# Shaping a minibinder against interleukin-1 receptor antagonist

The target is human interleukin-1 receptor antagonist, a protein that dampens inflammation by occupying the interleukin-1 receptor.

Target sequence: RPSGRKSSKMQAFRIWDVNQKTFYLRNNQLVAGYLQGPNVNLEEKIDVVPIEPHALFLGIHGGKMCLSCVKSGDETRLQLEAVNITDLSENRKQDKRFAFIRSDSGPTTSFESAACPGWFLCTAMEADQPVSLTNMPDEGVMVTKFYFQEDE

Starting 79-residue minibinder: QELVTEEELRNMSMNELEALFRERFGSSELIDRIFAALRRSYGRYLPSGNTPFRALSREQLRELHQRVQGYYEFLEADQ

Predicted structure:
Amino acid sequence: RPSGRKSSKMQAFRIWDVNQKTFYLRNNQLVAGYLQGPNVNLEEKIDVVPIEPHALFLGIHGGKMCLSCVKSGDETRLQLEAVNITDLSENRKQDKRFAFIRSDSGPTTSFESAACPGWFLCTAMEADQPVSLTNMPDEGVMVTKFYFQEDE
Amino acid sequence: QELVTEEELRNMSMNELEALFRERFGSSELIDRIFAALRRSYGRYLPSGNTPFRALSREQLRELHQRVQGYYEFLEADQ
Repeated sequence: RPSGRKSSKMQAFRIWDVNQKTFYLRNNQLVAGYLQGPNVNLEEKIDVVPIEPHALFLGIHGGKMCLSCVKSGDETRLQLEAVNITDLSENRKQDKRFAFIRSDSGPTTSFESAACPGWFLCTAMEADQPVSLTNMPDEGVMVTKFYFQEDE
Repeated sequence: QELVTEEELRNMSMNELEALFRERFGSSELIDRIFAALRRSYGRYLPSGNTPFRALSREQLRELHQRVQGYYEFLEADQ
């Protein structure tokens, strides 16, 4: 079989939090909630490009936007930037704000910002709120554990 | 490529891990933030920065190893 070492292959994943919320776009924001009936087609899948097994880039499937972690003054924010994830993987040395660190714990996965250590991808307990970052991942206020499965 | 195996990490302390990172990558605000974050996560289970990580639970050590590898992978890619 050919070696897989050559390719930083993009792979689509399904993602949902441990409370079963899924991601969708609303007003150009990524939000987490419960999609029902025909609205399940609005679920956003996440494109993943590994830098290495644990460090990776995350994008909205379709190649138009990537998740980015930025610090501005005292604020640390998750944002969607209009960047093609495959272009990002070709120039990854200068794109620190796009890198996340994946950690698996049993069936769940967490995503920590590489550029903003200690800040984790999270969803609110309430549905239909923006996907965001928290620096208090173990406090039970925000949900930081996700199911994360390769899409067939 | 691993910076350290999980078993090697088990026998290291936070201070040793920080020294390894600074030897490999130099000192920077990012390295400061990495170790502040790791100490925030695990420090209450480790009486001192010289306490070996085997004092952590198996689950904590596995999590720590993955985070350490992720930081290492990210920093290597940035060089």

The site spans target strands carrying Glu52, Ile101 and Glu112, loops carrying His54 and Pro117, and a helix carrying Lys96. The binder's third helix rests against target Pro117, while its fourth covers most of the remaining site.

All structures and binding effects here are computed, not measured. Each variant makes changes to the parent, the best binder design so far.

## The fourth helix and the target's proline loop

What is the expected affinity change for Ala77Arg? A predicted decrease. Alanine lies against target Arg92. Arginine reaches target Ile51 and Glu52 and hydrogen-bonds to the Arg92 backbone, but repulsion between the two arginines may outweigh those gains.

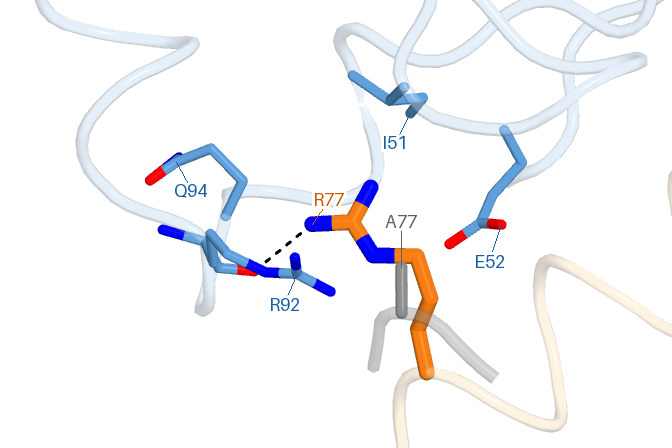
Ala77Arg, with the old side chain gray, the new one orange, and target Ile51, Glu52, Arg92 and Gln94 blue. In every panel, a dashed line is a polar contact in that particular model; a bond that most other predictions lack is treated as absent in the text.

Should Gln69Asn/Ala77Arg be avoided? Yes, predicted binding drops sharply. The original residues touch target His54 and Arg92, respectively. The variant cannot be placed reliably on the target, so its contacts offer no explanation.

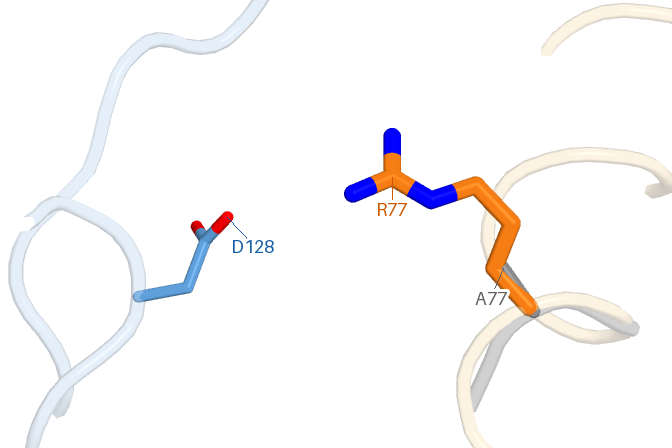
Ala77Arg near target Asp128, with the old binder laid onto the new pose.

What's the binding verdict on Leu30Tyr? Favorable: stronger predicted binding. Leucine, in the third helix, touches only target Pro117. Tyrosine also reaches target Lys96 and Ala114 and hydrogen-bonds to the Ala114 backbone. The larger ring probably fills this space better in this design, which becomes the parent.

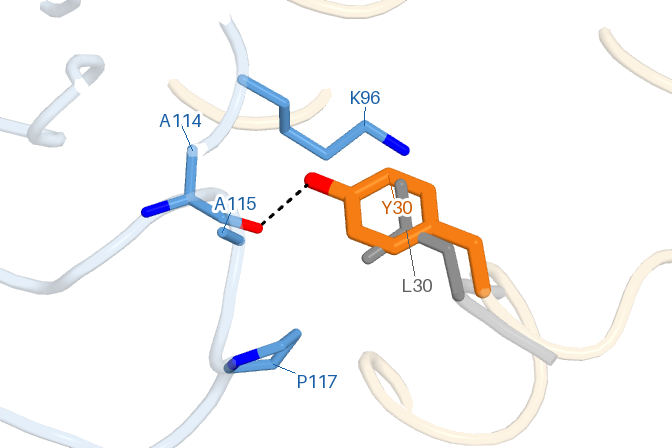
Leu30Tyr beside target Lys96, Ala114 and Pro117.

Is Ala37Ile/Gln66Arg/Glu73Thr/Gln79Tyr predicted to be the better binder? No, it is predicted to be far worse. Binder position 37 shifts from target Pro117 to Gly118, position 66 loses target Ser103, and position 73 gives up its hydrogen bonds to target His54. The new terminal tyrosine only grazes target Lys93. Any of these changes could contribute.

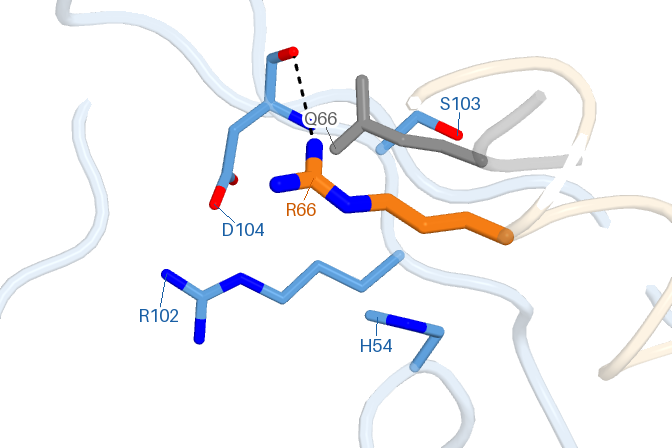
Gln66Arg beside target His54, Ser103 and Asp104.

Does Phe74Glu make a better binder? No, a much worse one in the prediction. Phenylalanine nestles among target Ile51, Lys96 and Ala99, whereas the variant finds no dependable binding position. Burying a carboxylate in this largely nonpolar patch is probably costly.

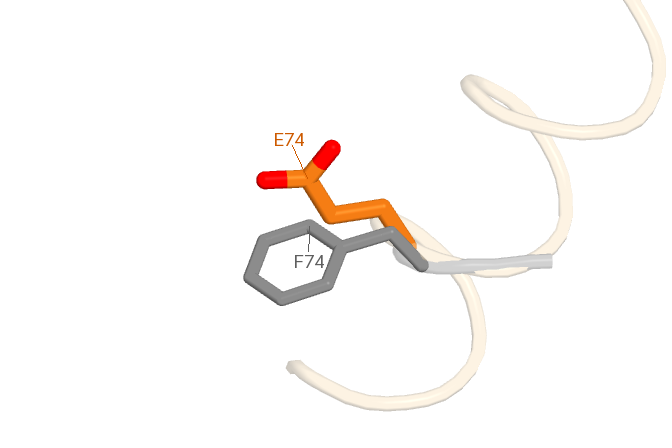
Phe74Glu, with the old binder laid onto the new pose and no target residue close enough to draw.

## Around target His54 and Pro117

How is affinity expected to respond to Gln66Asn/Glu73His? It is predicted to rise. Asparagine trades glutamine's hydrogen bond to the target Asp104 backbone for bonds to target His54, Ser103 and the Arg102 backbone. Histidine loses glutamate's bonds to target His54 and lies against Ile51 and Glu52. Removing a negative charge beside target Glu52 may help, though the pair does not isolate this effect. Both changes enter the parent.

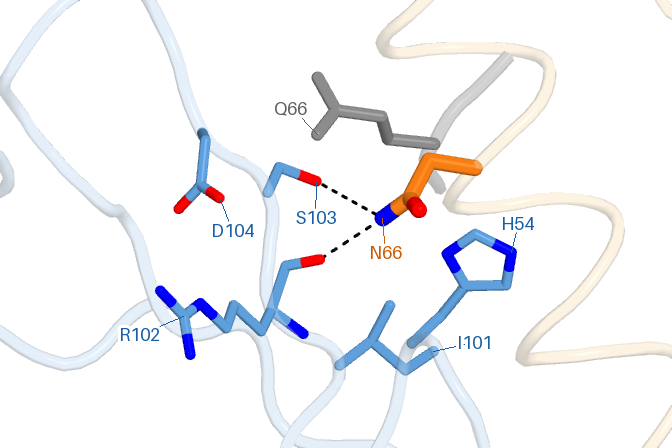
Gln66Asn among target His54, Arg102, Ser103 and Asp104.

Should Tyr30Leu/Tyr42Phe/Leu46Ile/Gln60Arg be avoided? Yes, modelled binding falls. Binder Leu30 keeps target Pro117 but loses Lys96 and the bond to Ala114. The other changed positions make no lasting target contact before or after, making position 30 a plausible but unproven cause.

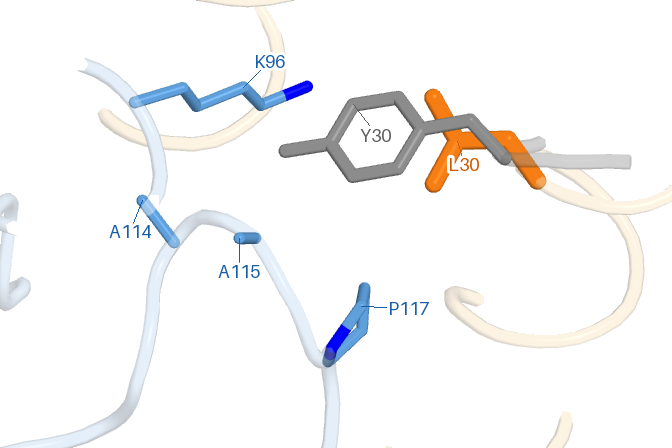
Tyr30Leu beside target Lys96, Ala114 and Pro117.

What's the verdict on His73Glu? Mildly unfavorable: slightly weaker predicted binding. Glutamate regains hydrogen bonds to target His54, but leaves Ile51 and sits close to the negative Glu52. Repulsion may just outweigh the restored bonds.

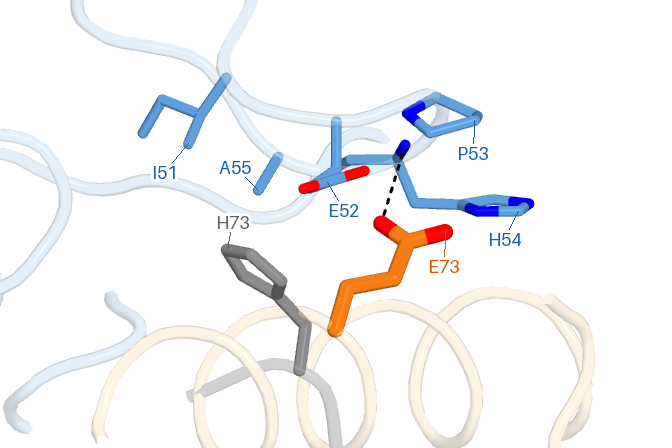
His73Glu beside target Ile51, Glu52 and His54.

Is Tyr30Leu/Thr51Phe/Asn66Glu/His73Glu predicted to beat the parent? No, it is predicted worse. Binder position 30 again loses its bond to target Ala114, while binder loop position 51 stays off the interface. The new glutamates at 66 and 73 approach target Asp104 and Glu52, respectively, and probably suit these acidic neighbors poorly.

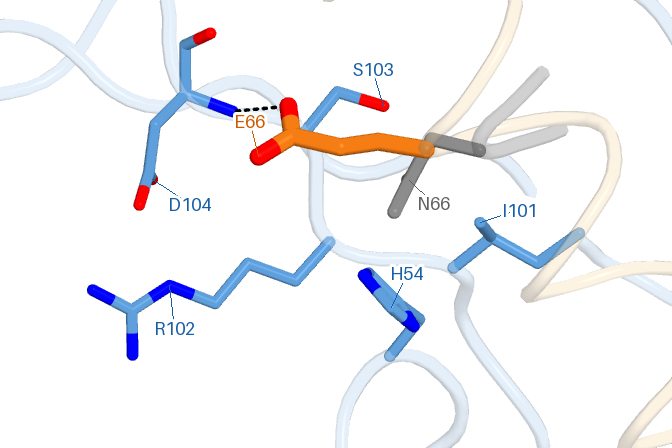
Asn66Glu beside target His54, Ser103 and Asp104.

Does Arg40Lys/His73Glu improve the binder? No, computed binding weakens. Binder Arg40 only brushes target Pro117, Gly118 and Asn135, whereas lysine hydrogen-bonds to the Asn135 backbone. Glutamate again exchanges target Ile51 for bonds to His54. Elsewhere, binder Ile34 loses target Pro117, which may add to glutamate's small cost.

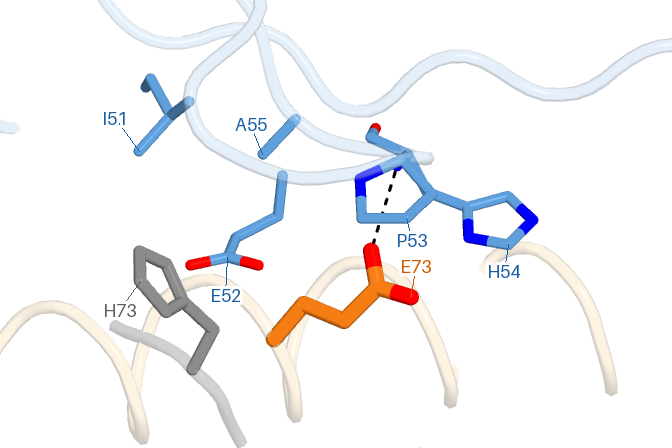
His73Glu with target Ile51, Glu52, Pro53 and His54.

## Both helices and the surface around target Lys96

What affinity change is expected for Arg40Lys/Asn66Gln/Phe74Ile/Ala77Arg? A slight predicted increase. Lysine bonds to the target Asn135 backbone, and glutamine returns to that of target Asp104. Isoleucine keeps phenylalanine's contacts with target Lys96 and Ala114 but loses Ala55 and Ala99.

Binder Ala77 has no steady partner in this parent, while arginine reaches target Ile51 and forms a salt bridge with Asp95. That bridge, absent when Ala77Arg is tried alone, may offset repulsion from target Arg92. No single change can be credited, and all four are carried forward.

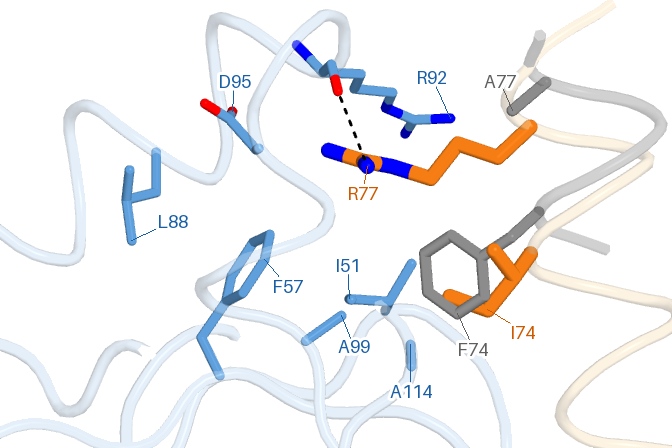
Phe74Ile/Ala77Arg among target Ile51, Arg92, Asp95, Ala99 and Ala114.

Should Tyr30Phe be avoided? Not necessarily; it is predicted to be neutral. Phenylalanine preserves contact with target Lys96, Ala114 and Pro117 without tyrosine's hydrogen bond, suggesting that the hydroxyl adds little here. The parent keeps tyrosine.

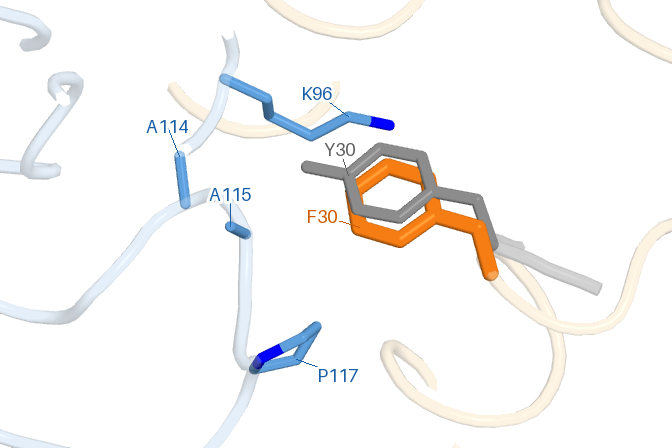
Tyr30Phe beside target Lys96, Ala114 and Pro117.

What's the binding verdict on Ala37Val/Lys40Arg/Gln66Lys/His73Glu? Unfavorable: weaker modelled binding. Valine adds contact with target Gly118, but binder positions 40 and 66 lose their bonds to the backbones of target Asn135 and Asp104. Glutamate bonds to target His54 and Ala55 while returning an acid beside Glu52. The cost may be shared.

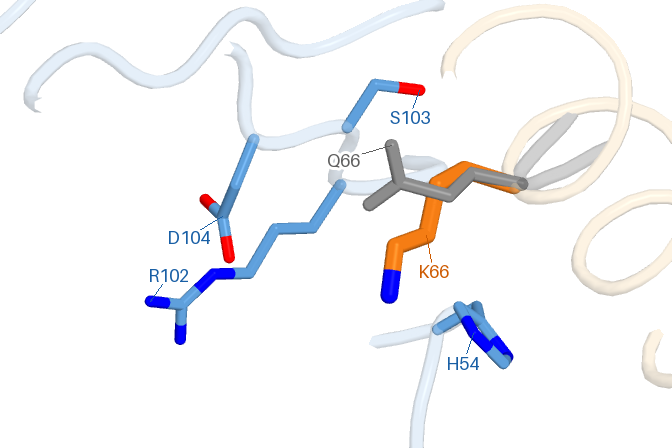
Gln66Lys beside target His54, Ser103 and Asp104.

Is Tyr30Glu/Ala37Val/Gly70Arg/His73Glu predicted to be the better binder? No, it is predicted far worse, and no trustworthy complex emerges. Glutamate replaces the ring that covers target Ala114 and Pro117, and arginine may crowd the spot where binder Gly70 skims target His54 and Ile101. Both explanations rest on the parent's structure alone.

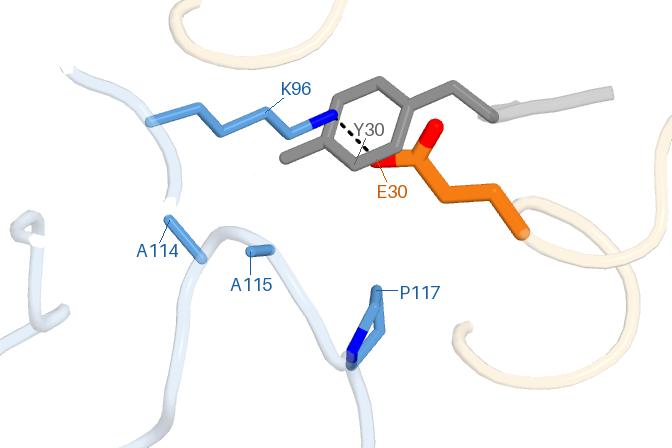
Tyr30Glu with target Lys96, Ala114 and Pro117.

Does Arg33Phe/Lys40Met/Tyr71Asn/His73Arg make a better binder? No, predicted binding is much poorer, and the binder's placement is uncertain. In the parent, positions 33, 40 and 73 meet target Pro117, Asn135 and Glu52, respectively. Binder Tyr71 spans target Ile101, Glu112 and Pro117 and hydrogen-bonds to Glu112. A small asparagine is unlikely to do the same, though its effect is not isolated.

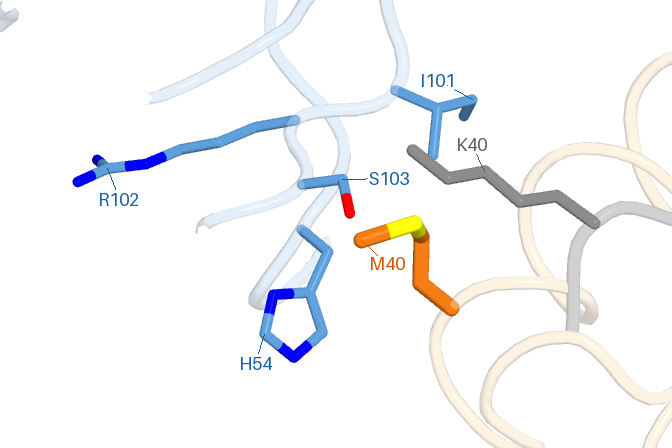
Lys40Met near target His54, Ile101, Arg102 and Ser103, with the old binder laid onto the new pose.

## The third helix and the edges of the site

What is the expected affinity change for Tyr30Leu alone? None to speak of in the prediction. Leucine loses target Ala114 but now touches Lys96 as well as Pro117, and binder Tyr71 picks up Ala114. This compensation may explain why tyrosine's earlier advantage disappears. The parent is unchanged.

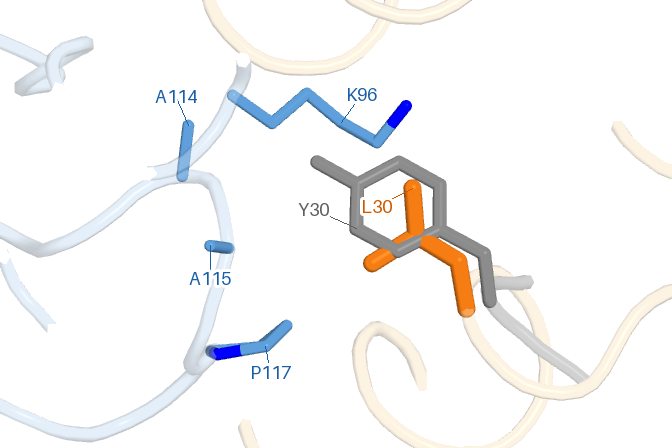
Tyr30Leu with target Lys96, Ala114, Ala115 and Pro117.

Should Lys40Thr be avoided? Not necessarily; computed binding is about the same. Threonine loses the bond to target Asn135 and finds no stable replacement, so that bond appears dispensable. The parent retains lysine.

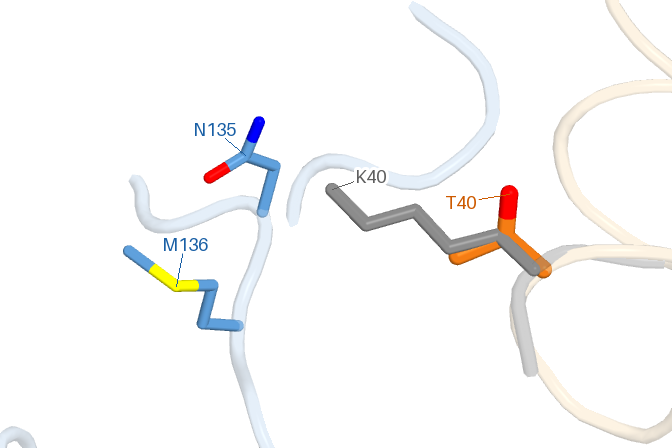
Lys40Thr near target Asn135 and Met136.

What's the verdict on Arg33Tyr/Glu59Tyr/Gln66Lys/Gln69Tyr? Unfavorable: weaker predicted binding. Binder positions 33 and 66 keep their contacts, and position 69 adds target Pro53 to His54. Position 59 still touches target Ser105 but hydrogen-bonds to Lys145 instead. Binder Ile34 loses target Pro117; otherwise the contacts do little to explain the decline.

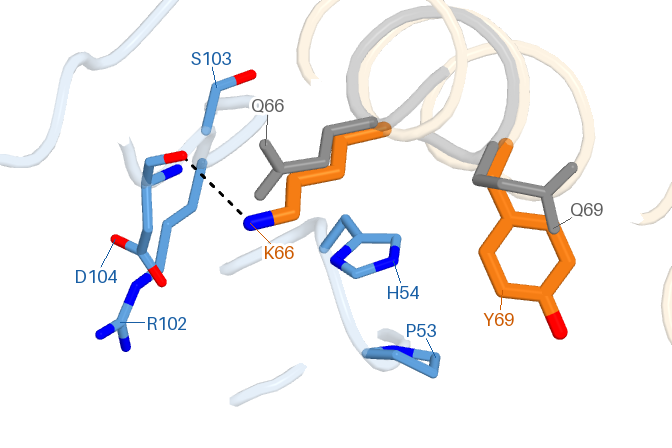
Gln66Lys/Gln69Tyr beside target Pro53, His54, Ser103 and Asp104.

## What the target wants from a binder

The best design overall carries Leu30Tyr/Arg40Lys/Glu73His/Phe74Ile/Ala77Arg. It is predicted to bind far better than the start, with a confidently modelled interface.

Final sequence: QELVTEEELRNMSMNELEALFRERFGSSEYIDRIFAALRKSYGRYLPSGNTPFRALSREQLRELHQRVQGYYHILERDQ

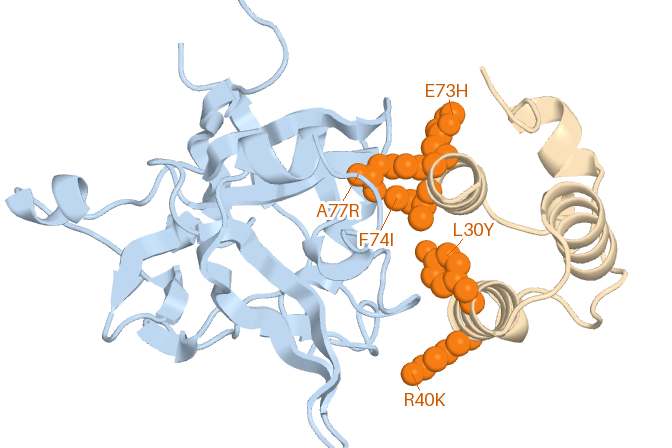
The final complex, with the target pale blue, the binder pale orange and side chains that differ from the start as orange spheres.

The predictions favor covering target Pro117 with binder positions 30, 33, 34, 37 and 71. Position 30 suits a sizeable hydrophobic side chain: tyrosine helps early, but phenylalanine and leucine match it in the final design. Position 40 accepts lysine or threonine.

Along the fourth helix, the favored designs have a neutral amide at 66, histidine at 73 beside target Glu52, and phenylalanine or isoleucine at 74. Arginine at 77 appears acceptable when it reaches target Asp95. Binder Arg67 and Tyr71 engage target Glu112, and binder Asp78 pairs with target Lys96, although none is tested alone.

The predictions argue against glutamate at 74 and, more mildly, at 73. Glutamate at 30 or 66, arginine at 70 and asparagine at 71 also look unfavorable, but that evidence comes only from combined changes.